Designing a Minibinder for a Bacterial VOC Family Protein

How does a helical binder grip a surface where charged side chains, small nonpolar groups and exposed backbone lie side by side? Any polar group it covers gives up water and needs a new partner. That is the problem at this site, made mostly of helices and loops, on a bacterial VOC family protein.

The target sequence: MGAKYAHTNLIARDWRRLATFYERVFGCTPASQERDLSGKWIEDATTIDGVHIRGIHLLLPGWGSSGPTLEIFQYSPQGPELSKEINRLGFGHIAFRVDDVEAVRRAVIANGGRDYGEQVTTRIPGEGAITFVYMADPEGNIIELQSWAAEESRGTTNRPPASSWGG

The starting binder, 70 residues long: MPETLWDRMSPGEREAYKALMARLDDEYDEASAEQQKFIAAGDPEAADVALDEMKAIARVILKLKKRVFN

The predicted pose of the binder on its target:
């Protein structure tokens, strides 16, 4: 009986708009019915009197239908909006492995996100070459786009491809 | 408390359900790869068609889970 990762949660001002972003850019599709939560049980769980939560779970791509989800909730009342800096203490960012980082970067911008950092390619000893960029989704949450390349034509890796270990 | 369909299914029926879900996962992954291909080509309309396919598969998966476990 080991632990199994269930979801990462995002708190959104507009959960439908944010869900659409993740659908269109990454193919995260509905993994649950829409949530519409209220009552003493959720007030007790959240410690917020009169709380009402709407939202959805989206399936994260690459893990099958039993895999982890991205849970996007919209609260009423809404909590304070804190600055979203890459080095702020706490939960930092989530990452998606993609085939073409530059193309997905453009899709992020086209769907209401924005640049955060510059795109870089660097070699990680023992792991291969990573191309990555930090971006922000339409509500300012930091996301990482990444792709890995091995030196397949010139050598052998001693480890499984990064897609087996990225998570 | 009513039993779920899963509780009433035979081991063979449970294996058939798992095989069906694995096939749907494979079809989903193929559509996901197509979406990323069209994003790379700068063709958002074709990417949205692939996304619609992914959503259709996801709806079937959700309905099956609801029938079997609800």
């Amino acid at each position: 009986m080991g632990a199994k990762y269930a979801h990462t949660n995002l708190i959104a001002r507009d959960w439908r708009r944010l869900a659409t972003f993740y659908e269109r850019v990454f193919g995260c599709t509905p993994a649950s019915q829409e949530r519409d939560l209220s009552g003493k049980w959720i007030e007790d769980a959240t410690t917020i009197d009169g709380v009402h939560i709407r939202g959805i779970h989206l399936l994260l791509p690459g893990w099958g239908s039993s895999g982890p989800t991205l849970e996007i909730f919209q609260y009423s009342p809404q909590g304070p909006e804190l600055s979203k800096e890459i080095n702020r203490l706490g939960f930092g960012h989530i990452a998606f492995r993609v085939d073409d980082v530059e193309a997905v970067r453009r899709a992020v911008i086209a769907n209401g996100g924005r640049d955060y950092g510059e795109q870089v390619t660097t070699r990680i000893p023992g792991e291969g070459a990573i191309t990555f960029v930090y971006m922000a989704d339409p509500e300012g949450n930091i996301i990482e786009l990444q792709s890995w390349a091995a030196e397949e034509s010139r050598g052998t890796t001693n480890r499984p491809p990064a897609s087996s270990w990225g998570g | 408390m009513p039993e779920t369909l899963w509780d009433r299914m035979s081991p063979g029926e449970r294996e058939a359900y798992k095989a069906l879900m694995a096939r749907l996962d494979d079809e989903y992954d193929e559509a996901s790869a197509e979406q990323q291909k069209f994003i790379a080509a700068g063709d958002p309309e074709a990417a949205d068609v692939a996304l619609d396919e992914m959503k259709a598969i996801a709806r079937v998966i959700l309905k099956l889970k609801k029938r079997v476990f609800n």

Every structure here, like every gain, loss or tie, is computed rather than measured. Each round makes replacements in the template, meaning the best design so far. Target residues are always labelled as such, and all others belong to the binder.

1. True or false: A40I weakens binding. Prediction: false, binding strengthens. On the first helix, A40 only grazes target D100 and A103, whereas isoleucine settles against them and reaches target D99. The added surface apparently outweighs the loss of Q35's hydrogen bonds to the backbone of target E23 and G27. Nearby, I39 shifts from target V104 to target A107. A40I enters the template.

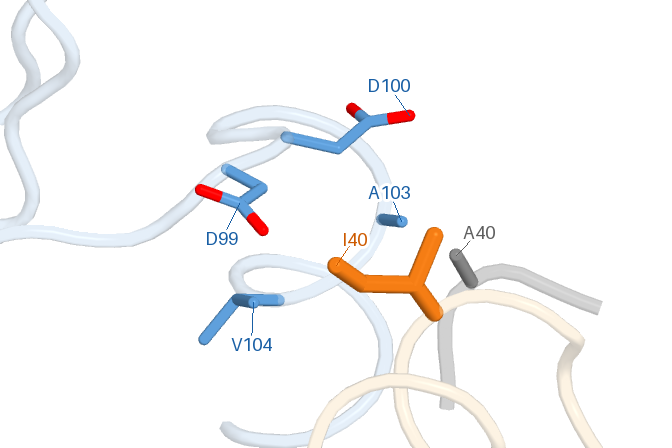
A40I beside target D99, D100, A103 and V104, with the old side chain gray, the new one orange and target residues blue. Only one of the repeated predictions is pictured each time, with dashes for its possible hydrogen bonds; a bond that most other predictions lack is treated as absent in the text.

2. Which way does affinity move with Q35L+K65Y? Prediction: steeply downward. In the template, Q35 and K65 hydrogen-bond to the backbone of target R24 and S65, respectively. Leucine's side chain cannot make such a bond, and tyrosine is shaped quite differently from lysine. The variant cannot be placed reliably on the target, so its contacts cannot tell us which change hurts. The template stands.

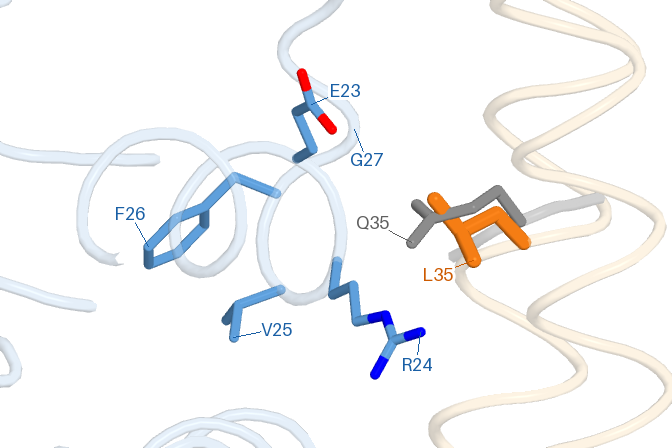
Q35L beside target E23 through G27.

3. After I40G+K55L, how well does the binder hold? Prediction: probably less well than before. Glycine gives up most of isoleucine's contact around target D100. On the second helix, L55 still meets target T29 but loses lysine's salt bridge to target E23 and its contact with target P30. Either change could be responsible, and the return of Q35's earlier hydrogen bonds does not compensate. Neither is kept.

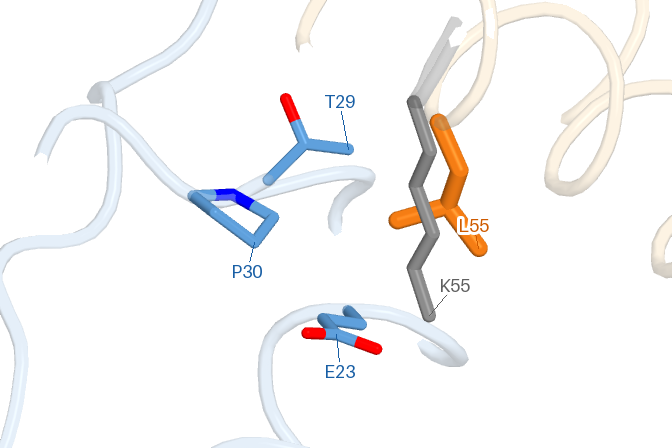
K55L beside target E23, T29 and P30.

4. True or false: I40V+K55S makes a weaker binder. Prediction: true, it becomes weaker. Valine, a carbon smaller than isoleucine, keeps target D100 and A103 but falls short of target D99. Serine forfeits the salt bridge to target E23 and merely brushes target T29. Lost reach and lost charge are both plausible causes, and the template is unchanged.

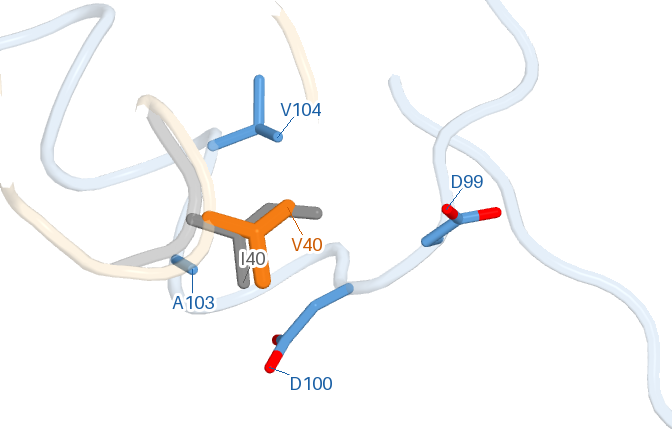
I40V beside target D99, D100, A103 and V104.

5. In which direction does L51E take affinity? Prediction: far downward. L51 rests against target E23 and R24, whose charged tips sit on hydrocarbon stems. With glutamate, no dependable bound arrangement emerges. A likely reason is that nonpolar contact gives way to a negative charge that is costly to bury, especially near target E23. Leucine stays.

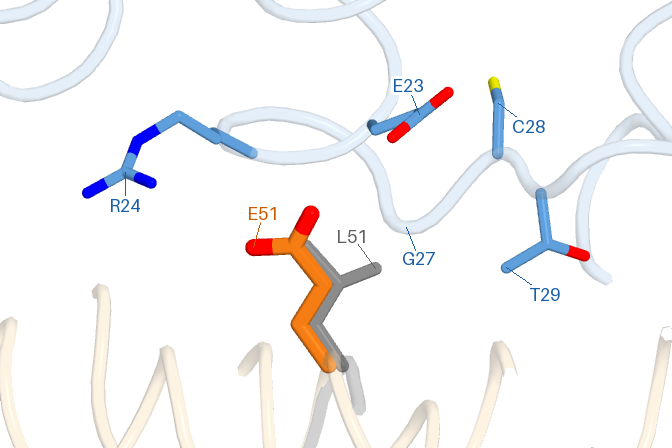
L51E beside target E23, R24, G27, C28 and T29.

6. How well does the design bind after Y28L+Q35H? Prediction: probably better than before. H35 preserves glutamine's hydrogen bond to the backbone of target R24 and adds contact with target F26. L28 surrenders tyrosine's hydrogen bonds to target G27 and T29 and only skims target L59. The contacts suggest that histidine's compact, polar ring supplies the gain, but neither replacement is tested alone. Both join the template.

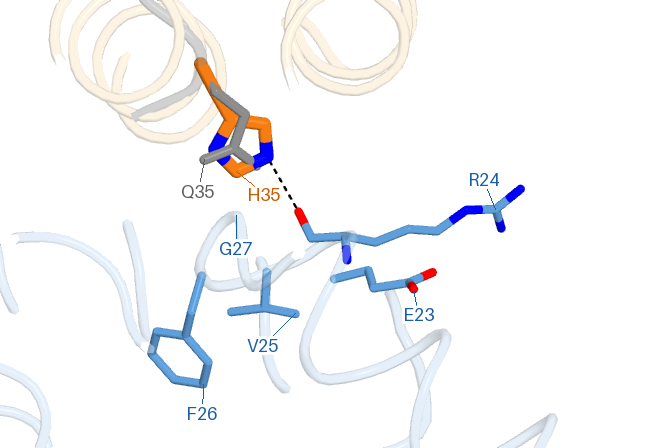
Q35H beside target E23 through G27.

7. True or false: H35M+K65S loosens the binder's hold. Prediction: true, binding weakens. Methionine lies against target R24 and G27 but lacks histidine's backbone hydrogen bond and its contact with target F26. The short serine loses lysine's bond to the backbone of target S65. Nonpolar contact seems a poor exchange for these polar partners, though the two effects cannot be separated. The pair is dropped.

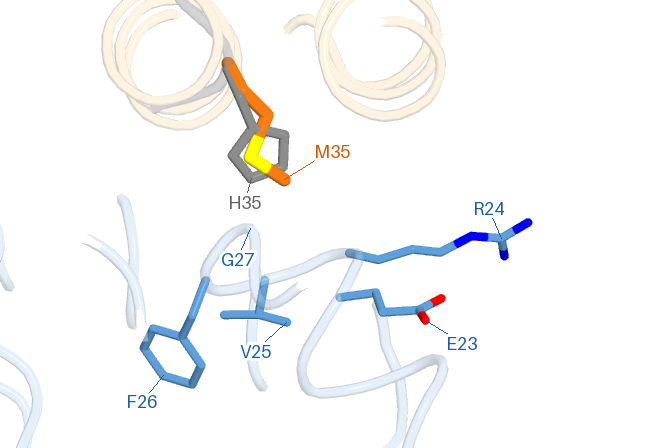
H35M beside target E23 through G27.

8. Where does affinity go with D25N+H35Y? Prediction: sharply downward. N25 keeps aspartate's hydrogen bonds to target S65 but sits less snugly on that loop. Y35 adds contact with target G27 and a bond to the backbone of target V25, while Q36 loses its own bond there. These modest shifts hardly explain so large a fall; the missing charge or the bulkier ring may matter. The template stands.

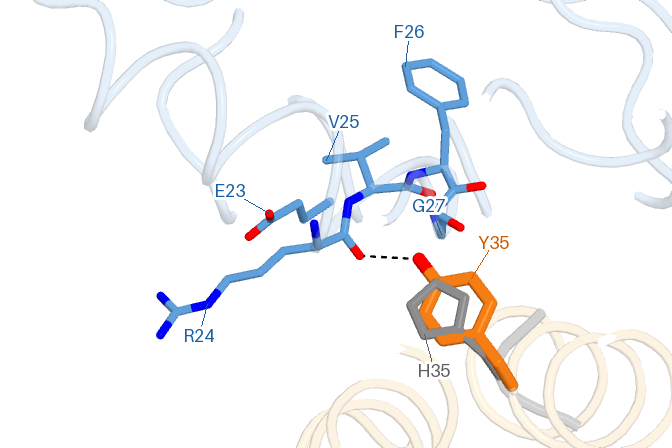
H35Y beside target E23 through G27.

9. With L62Y in place, how well does the binder bind? Prediction: probably about as well as before. Leucine lies along target P30, A31 and S32, and tyrosine moves that contact to target S32 and Q33. One patch of this loop appears to serve about as well as the other. The template keeps leucine.

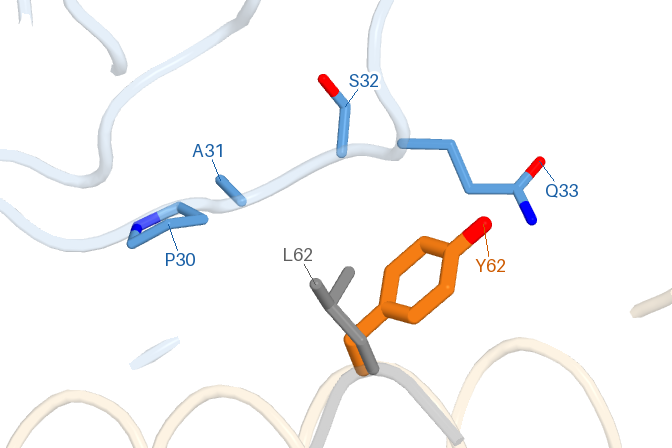
L62Y beside target P30 through Q33.

10. True or false: D25P+K66D lowers affinity. Prediction: true, and by a wide margin. Proline still touches target S65 but loses aspartate's hydrogen bonds to it, and may also distort the first helix. Position 66 gives up only a faint contact with target Q33, making D25P the likelier cause. A new salt bridge from D48 to target R24 does not rescue the variant, which is set aside.

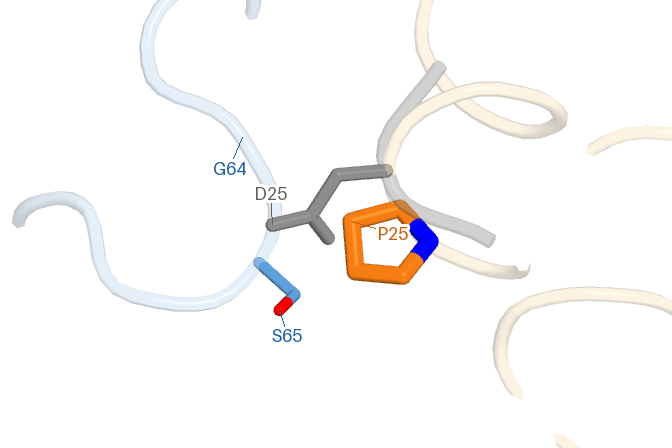
D25P beside target G64 and S65.

11. Which way does I40M+L62N shift affinity? Prediction: hardly at all. Methionine covers target D99, D100 and A103, as isoleucine does. Asparagine keeps contact with target A31 and trades leucine's other packing for a hydrogen bond to the backbone of target P30. Each looks like a fair substitute, although opposing effects could cancel. Neither is carried forward.

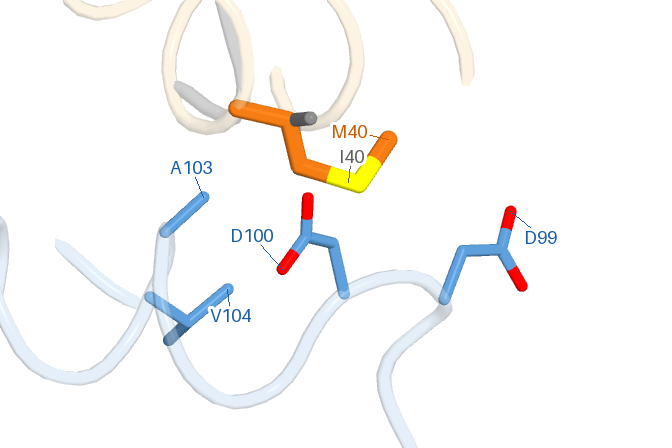
I40M beside target D99, D100, A103 and V104.

12. After D25L+K66Y, how firmly does the design bind? Prediction: probably far less firmly. Leucine still lies against target G64 and S65, but aspartate's hydrogen bonds vanish, and I61 and K65 also lose their hold on target S65. Y66 finds no lasting partner. Covering this loop without hydrogen-bonding to it seems insufficient, though K66Y may share the blame. The template is unchanged.

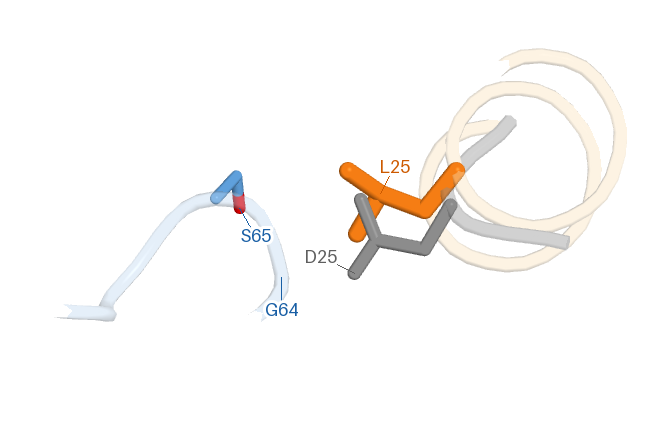
D25L beside target G64 and S65.

13. True or false: L28T+D48N weakens the binder's grip. Prediction: false; binding barely shifts. Threonine loses leucine's glancing contact with target L59, and residue 48 remains at the fringe of target R24, charged or not. Both positions appear to contribute little in this template, which stays as it is.

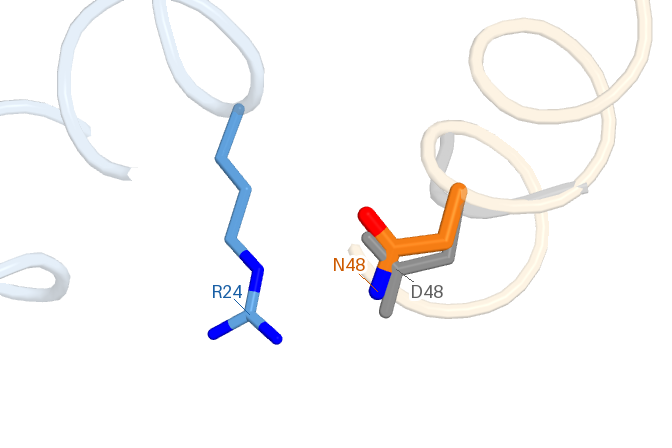
D48N beside target R24.

14. In which direction does affinity move with L51A+M54P? Prediction: a long way down. Alanine is too short to keep leucine's contact with target E23 and R24. Proline retains target T29 but loses methionine's contact with target G27, and H35 slips off target F26. Lost packing, a disturbed second helix or both could outweigh D29's new contacts with target G62 and G64. Neither replacement is kept.

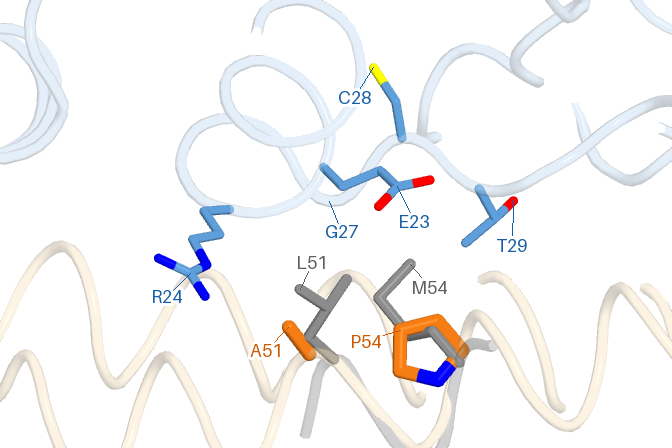
L51A+M54P beside target E23, R24, G27, C28 and T29.

15. How well does the binder hold after M21I+A58L? Prediction: probably better than before. A58 scarcely reaches target T29 and P30, whereas leucine nestles against target T29, A31 and L59. H35 and L51 also gain contact with target G27, although I39, K55 and L62 each shed some packing. Residue 21 only skims target S65 in either form, so filling space at 58 is the likelier, though unisolated, explanation. Both replacements enter the template.

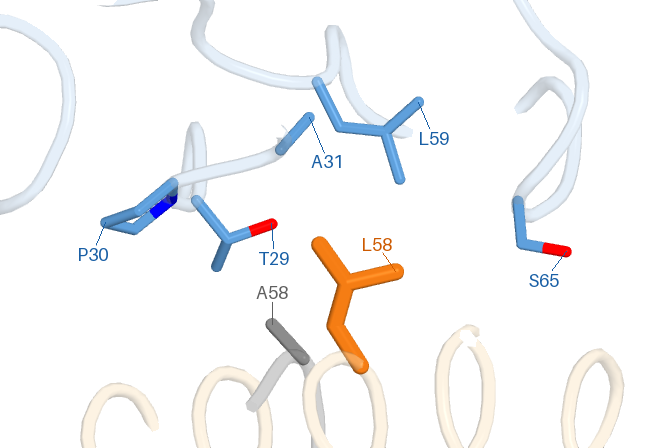
A58L beside target T29, P30, A31, L59 and S65.

16. True or false: I39E+I40V gives a weaker binder. Prediction: true, much weaker. Valine again misses target D99, and H35 loses contact with target G27. Residue 39 makes only light contacts before and after, so these say little about the size of the drop. Placing a charge near the nonpolar target V25 and A107 may add a penalty. The template stands.

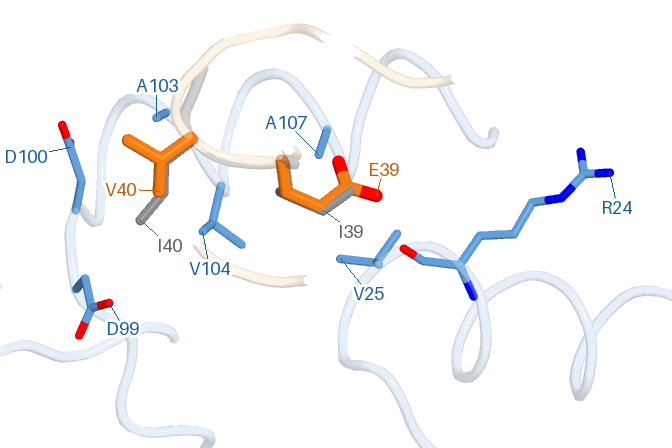
I39E+I40V beside target R24, V25, D99, D100, A103, V104 and A107.

The best design overall comes from round 15. It carries M21I+Y28L+Q35H+A40I+A58L and is predicted to bind far better than the starting binder, with a confidently modelled interface.

Its sequence: MPETLWDRMSPGEREAYKALIARLDDELDEASAEHQKFIIAGDPEAADVALDEMKAILRVILKLKKRVFN

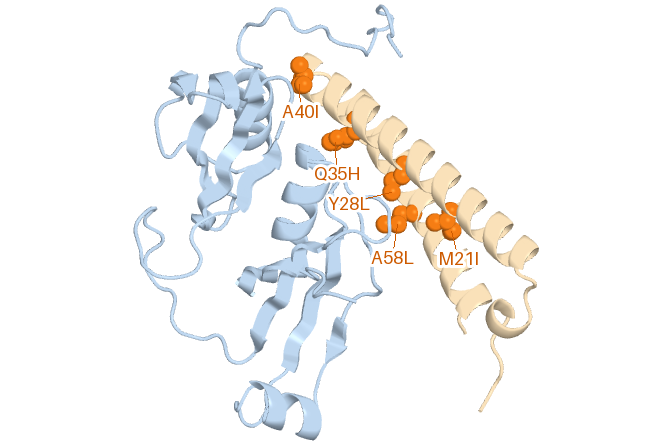
The whole final complex, with the target pale blue, the binder pale orange and side chains that differ from the start as orange spheres.

What, then, does this target want? Where its backbone is exposed, the predictions favor hydrogen-bonding partners: aspartate at 25 for target S65, histidine at 35 for target R24 and glutamine at 36 for target V25. They also favor keeping lysine at 65, bonded to target S65 and S66, and lysine at 55, salt-bridged to target E23. These preferences rest on paired replacements, or for Q36 on contacts alone.

Around those polar links, the predictions favor nonpolar side chains with enough reach: isoleucine or perhaps methionine at 40 against target D99, D100 and A103, leucine at 51 against target E23 and R24, and methionine at 54 and leucine at 58 around target T29. Positions 28, 48 and 62 appear more forgiving. The changes to avoid are those seen in designs predicted to bind less well: glutamate at 51 and probably 39, shorter side chains at 40, 51, 55 or 65, loss of the aspartate at 25, and proline within either helix.